Nanobody edits against a bacterial ABC transporter ATPase component

Target, a bacterial ABC transporter ATPase component (possibly one domain of it): MGGYHDARGQQAQSLATKQSKVKSEADVAVTKAETVKRGSNKLSYNLQRELEGLPQRLEELEASLESLQAQVADASFFSQPHDHTQKVLADMAQAEQALEEAFERWEYLEALKNGA

Starting nanobody, numbered sequentially rather than by an antibody scheme: DVQLVESGGGLVQPGGSLRLSCAYSGSTSNIYAMDWYRQAPGKERELVAGIDPSPIPYADSTNYADSVKGRFTISRDSAKNTVYLQMNSLKPEDTAVYYCNAYVTGRYSDDDYWGQGTQVTVSS

The predicted pose of the binder on its target:
């Protein structure tokens, strides 16, 4: 289920009035759609930036998870102090969750880009 | 919700430097990125610099408008919940209100939060 947040709620920079400082676009605390071209399923600046950054973010998460998994797989891991082993296990669980969420977010953004 | 408070603006001569600060608070765990924008009188608000915090052990990713590359540096101190914009070699065309923005995401949602802005004036 897509969470329909007000991605189109970003304030539009409207310069319709030259006589006064830009009007409060309170009526344009409107959707980001006012700055995004209609008739095409283009992402806003921030959504496109996020999508473009996801490959690197996924690579970073995968590398972090692999490093943590290697530590846990070391034969001496459970001989280390409890505080350390618990932190590594917690960090590994967090990395697994972050990776899953990043893949779900990527799928969502790709769907938005393609008009879903 | 996220709250943003900018500070550090002021009047400075051409060639001078200022450091802007943006303190963020509230529901900050879902901040994907933080940016500095600026708006000069009669102009549209424009992106100046952005920082995308790395989620796990990598360094933050930064980006800059062409007009400020090499002069401005964005950075983050997560212990202080603060993003900075170091502005060097300031020019009269850098005169604007500078705004901090937080891009907040969920699995299927996103939103932008803005501070009130801080005035930077570069004039002799």

All structures and binding effects here were computed, and none was measured by experiment.

1. When Ile56Phe was applied to the binder, predicted binding went up. In CDR2, Ile56 had rested against target Leu61 and Ser64, whereas Phe56 made a backbone hydrogen bond to Ser64. The binder shifted, and its Asp110 gained a salt bridge with target Arg105, so the benefit may have come from the new seating more than from the ring itself. This variant became the template, the design on which further edits were made.

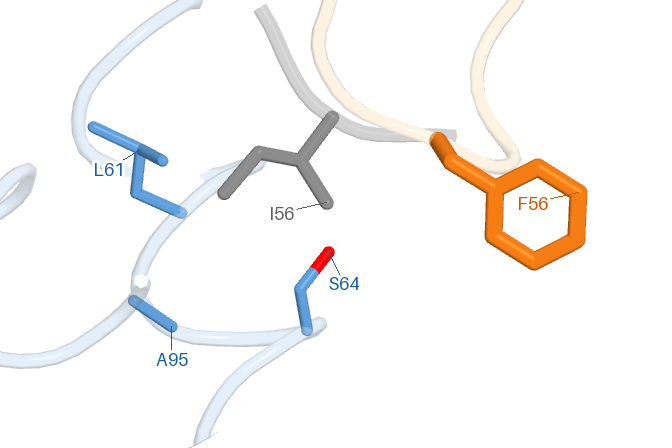
Ile56Phe near target Leu61, Ser64 and Ala95, with the old side chain gray, the new one orange and target residues blue. The close-ups each come from a single predicted structure, whose polar contacts are dashed; only those that persist from model to model count as bonds in the text.

2. For Tyr58Asn, predicted affinity declined from the template. The CDR2 tyrosine had lain against target Glu60, while asparagine found no steady partner. In the altered pose, binder Phe56 reached Glu60, but binder Pro55 lost target Leu61. The short, polar amide probably could not replace the broad surface of the ring, and Tyr58 was kept.

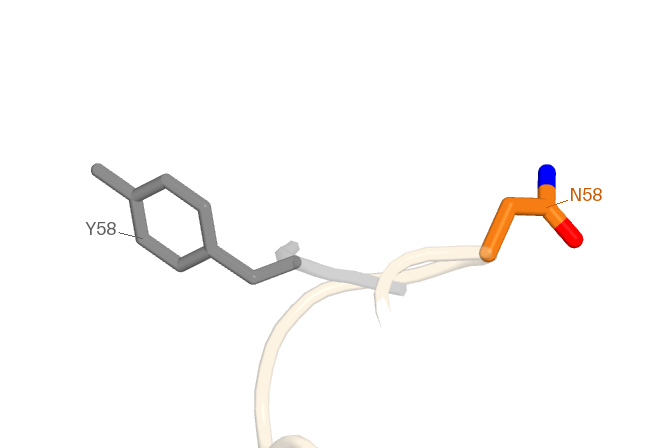
Tyr58Asn, with the old binder superimposed on the new pose and no target residue near enough to draw.

3. Tyr32Trp left the binder's predicted hold tighter than the template's. This CDR1 position kept its contacts with target Glu50 and Arg57 and added Gly53 and Leu54 between them. The larger indole plausibly covered more of the helix, where glycine leaves room for a flat ring. As the binder resettled, its Pro55 gained packing with target Arg57 and its Thr105 with target Glu50. Trp32 was carried forward.

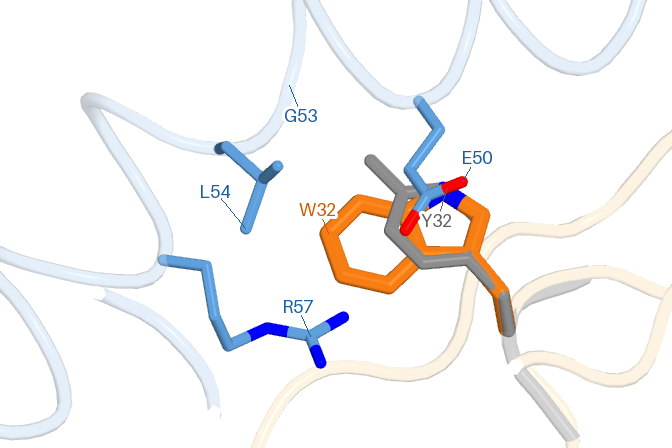
Tyr32Trp beside target Glu50, Gly53, Leu54 and Arg57, with the old binder superimposed on the new pose.

4. With Ala33Pro+Pro53Asp+Tyr103His applied, predicted binding fell steeply. Binder Ala33 in CDR1 had only grazed target Arg49, and binder Pro53 in CDR2 had made a backbone hydrogen bond to target Arg57. In CDR3, Tyr103 had pressed against target Asn46 and Glu50 and hydrogen-bonded to the latter. The variant could not be placed reliably on the target and was dropped, with no way to assign the loss to one edit.

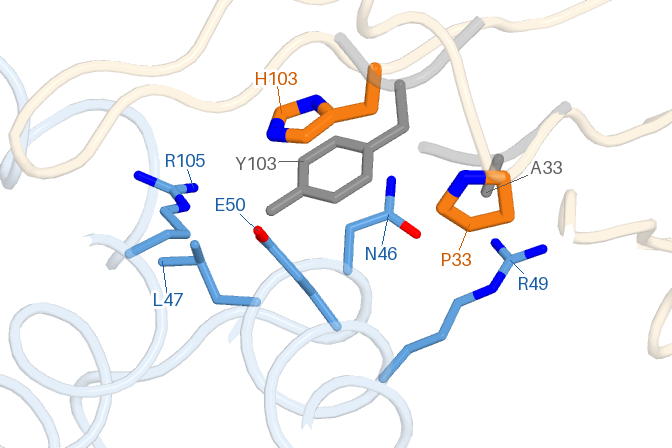
Tyr103His and Ala33Pro overlaid on the template's pose, near target Asn46, Leu47, Arg49, Glu50 and Arg105.

5. The affinity prediction for Trp32Lys was a decline from the template. The indole's packing across target Glu50, Gly53, Leu54 and Arg57 gave way to a positive charge close to Arg57. The binder moved, losing the contacts of its Pro55 with target Arg57 and Glu60 and of its Thr105 with target Glu50. Lost surface and charge repulsion probably both contributed, and Trp32 stayed.

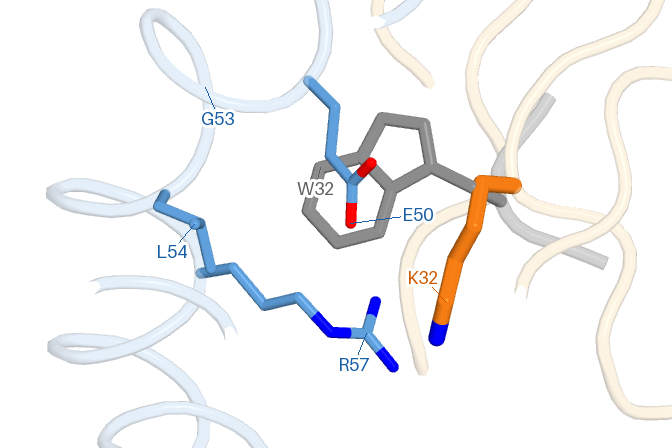
Trp32Lys beside target Glu50, Gly53, Leu54 and Arg57.

6. Tyr58Ile left the modelled grip looser than the template's. The pose changed, yet isoleucine still touched target Glu60 as tyrosine had, so the contacts alone did not explain the loss. Together with the asparagine result, it suggested that an aromatic ring suited this spot better than a smaller side chain, polar or not. Tyr58 was retained.

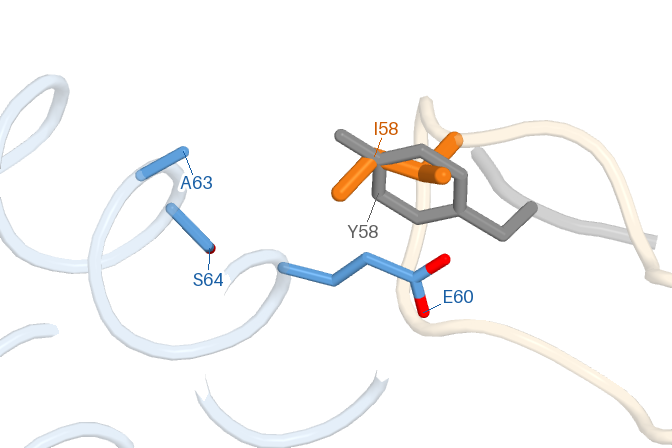
Tyr58Ile near target Glu60, Ala63 and Ser64.

7. When Tyr103Thr was applied, predicted binding dropped sharply. Tyrosine had supplied both packing against target Asn46 and Glu50 and a hydrogen bond to Glu50, and the variant yielded no trustworthy complex. Threonine also carries a hydroxyl, but it presumably lacked the reach and the ring surface to do the same work. The edit was discarded.

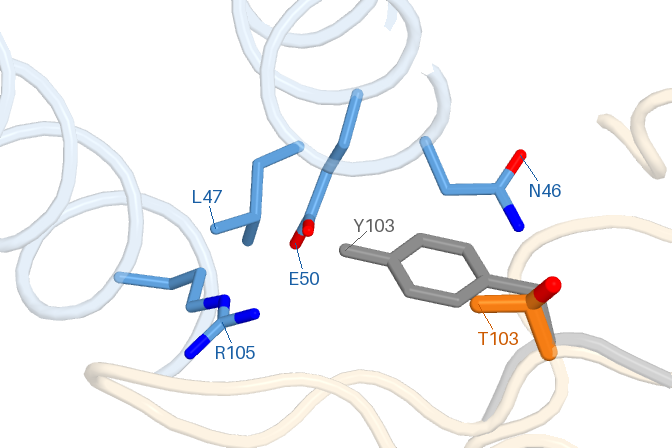
Tyr103Thr overlaid on the template's pose, near target Asn46, Leu47, Glu50 and Arg105.

8. For Gly106Pro, computed affinity fell below the template's. The backbone hydrogen bond from this CDR3 position to target Arg105 survived a shift in pose, leaving no obvious cause among the contacts. Proline restricts the backbone far more than glycine and may have strained the loop. Gly106 remained.

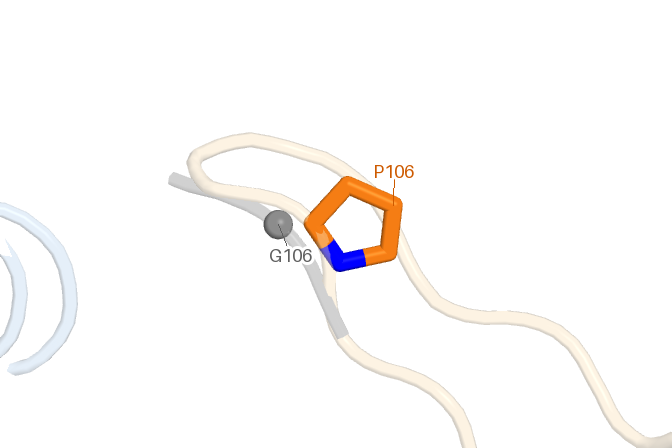
Gly106Pro, with the old binder superimposed on the new pose and no target residue near enough to draw.

9. Pro55Lys left the predicted hold about as it was. Proline in CDR2 had leaned on target Arg57 and Glu60, while lysine only brushed Glu60 and formed no salt bridge. With the binder repositioned, its Asn63 gained a hydrogen bond to target Tyr45. Either that bond offset the lost packing or the packing had mattered little. The template was unchanged.

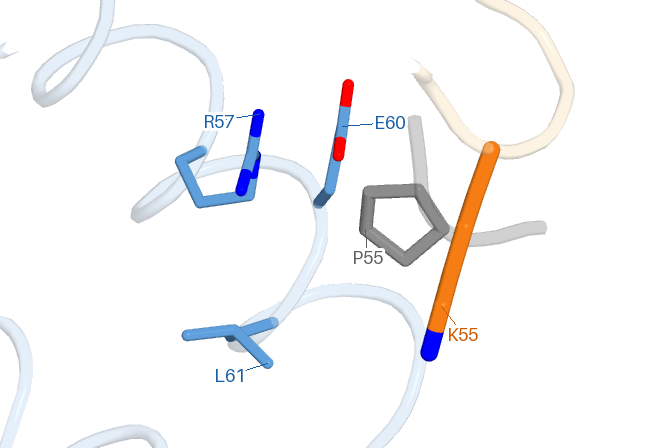
Pro55Lys near target Arg57, Glu60 and Leu61.

10. Applying Tyr103Ser+Tyr108Glu+Asp112Arg sent predicted binding far down. These CDR3 edits removed the ring that met target Asn46 and Glu50, the ring that lay against the target's own Tyr108, and the carboxylate that hydrogen-bonded to target Asn46. No dependable pose emerged, so the new contacts were unknown. Given trial 7, losing binder Tyr103 might have been enough, but the effects were not separated, and none of the edits was kept.

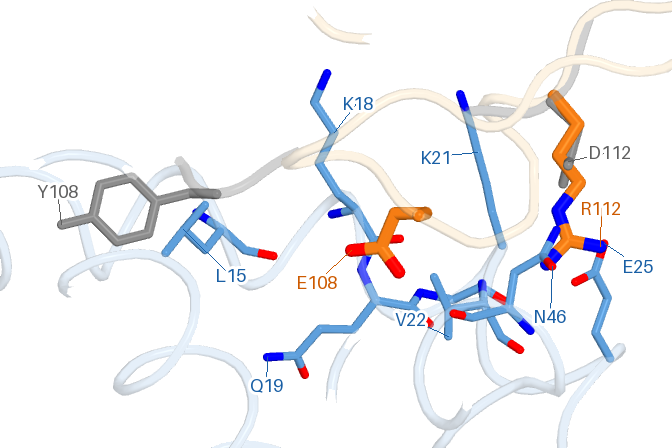
Tyr108Glu and Asp112Arg overlaid on the template's pose, with target residues including Leu15, Lys18, Lys21, Glu25 and Asn46.

11. Predicted affinity for Pro53Asn showed no real departure from the template. Although the pose moved, both residues made a backbone hydrogen bond to target Arg57. A contact through the main chain can be indifferent to the side chain, which likely explained the tolerance. The edit was not adopted.

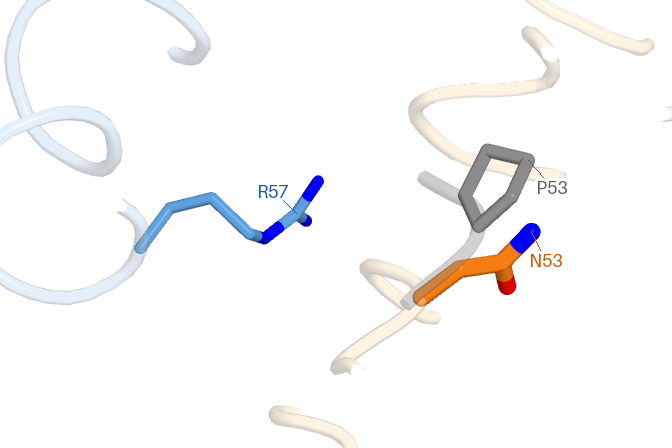
Pro53Asn beside target Arg57.

12. Ser54Tyr loosened the predicted hold relative to the template. The CDR2 serine had scarcely reached target Arg57 and Glu60, whereas tyrosine lay against Gln56, Arg57 and Glu60 and hydrogen-bonded to Arg57. The binder shifted, however, and its Pro55 came away from target Arg57 and Glu60. A similar loss had been tolerated in trial 9, so the contacts did not fully account for the decline. The bulky ring may have gained its contacts by seating the loop less well, and it was not kept.

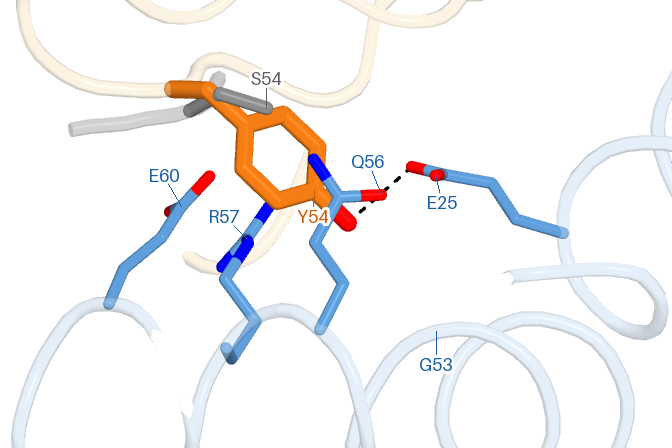
Ser54Tyr near target Glu25, Gly53, Gln56, Arg57 and Glu60, with the old binder superimposed on the new pose.

13. With Thr105Leu in the binder, predicted binding went down by a wide margin. This CDR3 threonine had touched both target Glu50 and Arg105, and the leucine variant had no credible placement. A larger, wholly nonpolar side chain may have fitted poorly between two charged residues. Thr105 stayed.

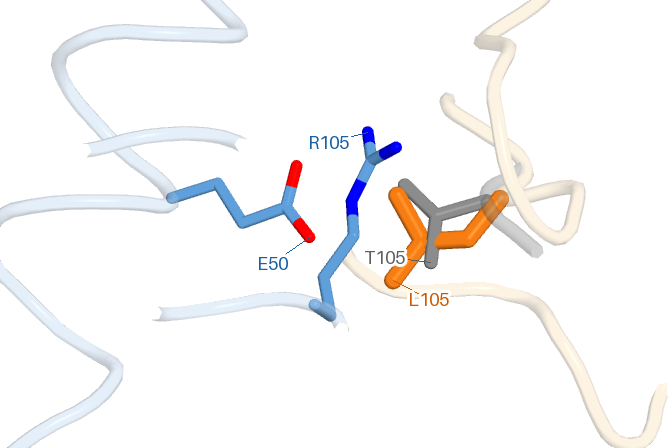
Thr105Leu overlaid on the template's pose, beside target Glu50 and Arg105.

14. The affinity prediction for Tyr103Leu was a large decline from the template. Where tyrosine had engaged target Asn46 and Glu50, leucine gave no reliable complex to inspect. Neither its hydrophobic bulk nor threonine's hydroxyl had served as a substitute, suggesting that the site needed the ring, the far-reaching hydroxyl or both. Tyr103 was retained.

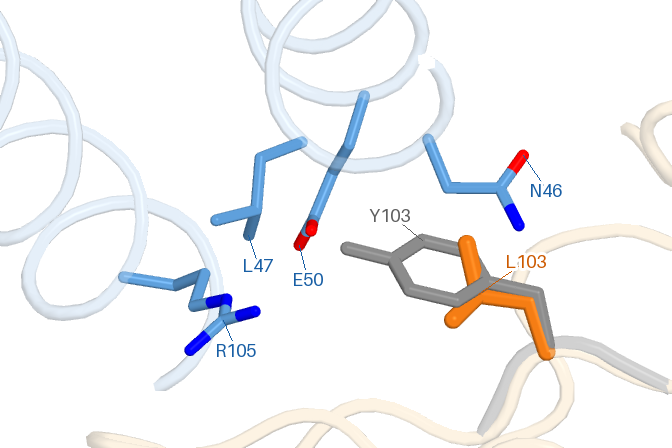
Tyr103Leu overlaid on the template's pose, near target Asn46, Leu47, Glu50 and Arg105.

15. Tyr108His left the modelled hold much the same as the template's. Despite a change of pose, the CDR3 histidine rested against target Tyr108 as the binder's tyrosine had. A smaller aromatic ring apparently sufficed, but the edit was not carried forward.

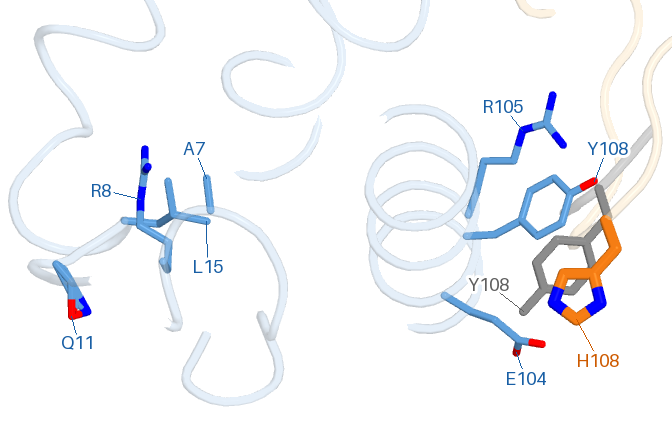
Binder Tyr108His with target residues including Gln11, Leu15, Glu104, Arg105 and Tyr108.

16. When Pro53Val+Ser54Asp+Pro55Val was applied, predicted binding rose. In CDR2, Val53 preserved the backbone hydrogen bond to target Arg57, and Val55 still packed against Arg57 but no longer against target Glu60. Binder Asp54 replaced serine's faint contacts with a salt bridge to Arg57, though it also sat near the like charge of Glu60. The pose shifted, and packing was lost between binder Thr105 and target Arg105 and between binder Arg107 and target Glu104. The salt bridge or the freedom gained by removing two prolines could have helped, but no variant isolated either. All three edits entered the template.

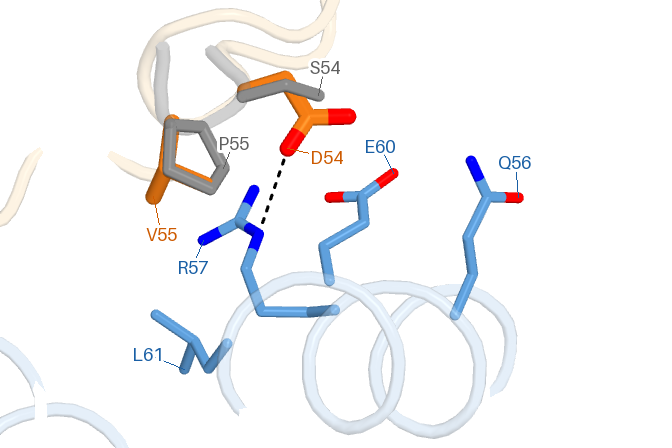
Pro55Val and Ser54Asp near target Gln56, Arg57, Glu60 and Leu61.

The best design overall carried Tyr32Trp+Pro53Val+Ser54Asp+Pro55Val+Ile56Phe. It had a confidently modelled interface and was predicted to bind far better than the starting nanobody.

Final sequence: DVQLVESGGGLVQPGGSLRLSCAYSGSTSNIWAMDWYRQAPGKERELVAGIDVDVFPYADSTNYADSVKGRFTISRDSAKNTVYLQMNSLKPEDTAVYYCNAYVTGRYSDDDYWGQGTQVTVSS

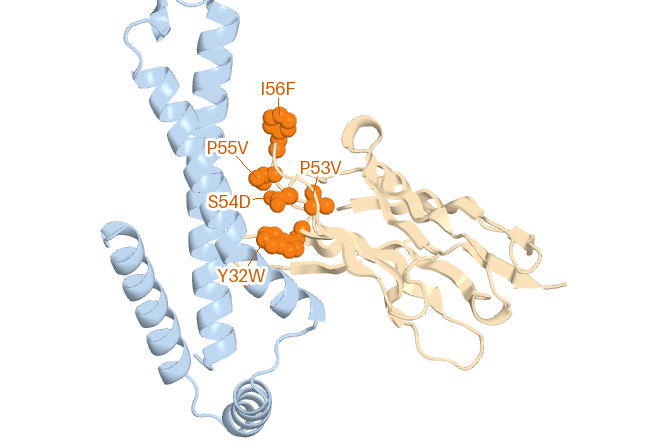
The final complex, with the target pale blue, the binder pale orange and side chains that differ from the start as orange spheres.

The predictions favored aromatic side chains laid along the target's helical surface: tryptophan at binder position 32 over target Glu50, Gly53, Leu54 and Arg57, tyrosine at 103 against target Asn46 and Glu50, and tyrosine at 58 against target Glu60. Binder position 108 accepted tyrosine or histidine. Phenylalanine was preferred to isoleucine at binder position 56, although it was not among the final direct contacts. In CDR3 the predictions favored the small Thr105 and flexible Gly106, and in CDR2 they favored Val53, Asp54 and Val55 as a set around target Arg57.

Complementary charges completed the modelled interface. Binder Asp35 and Asp52 paired with target Arg49, binder Asp110 with target Arg105, and binder Arg107 with target Glu101 and Glu104, though none of these pairs was tested by an edit.

The changes most to avoid, by prediction, were replacing binder Tyr103 and putting leucine at 105. Lesser penalties came with lysine at 32, smaller side chains at 58, proline at 106 and tyrosine at 54, where added local contacts still gave weaker predicted binding.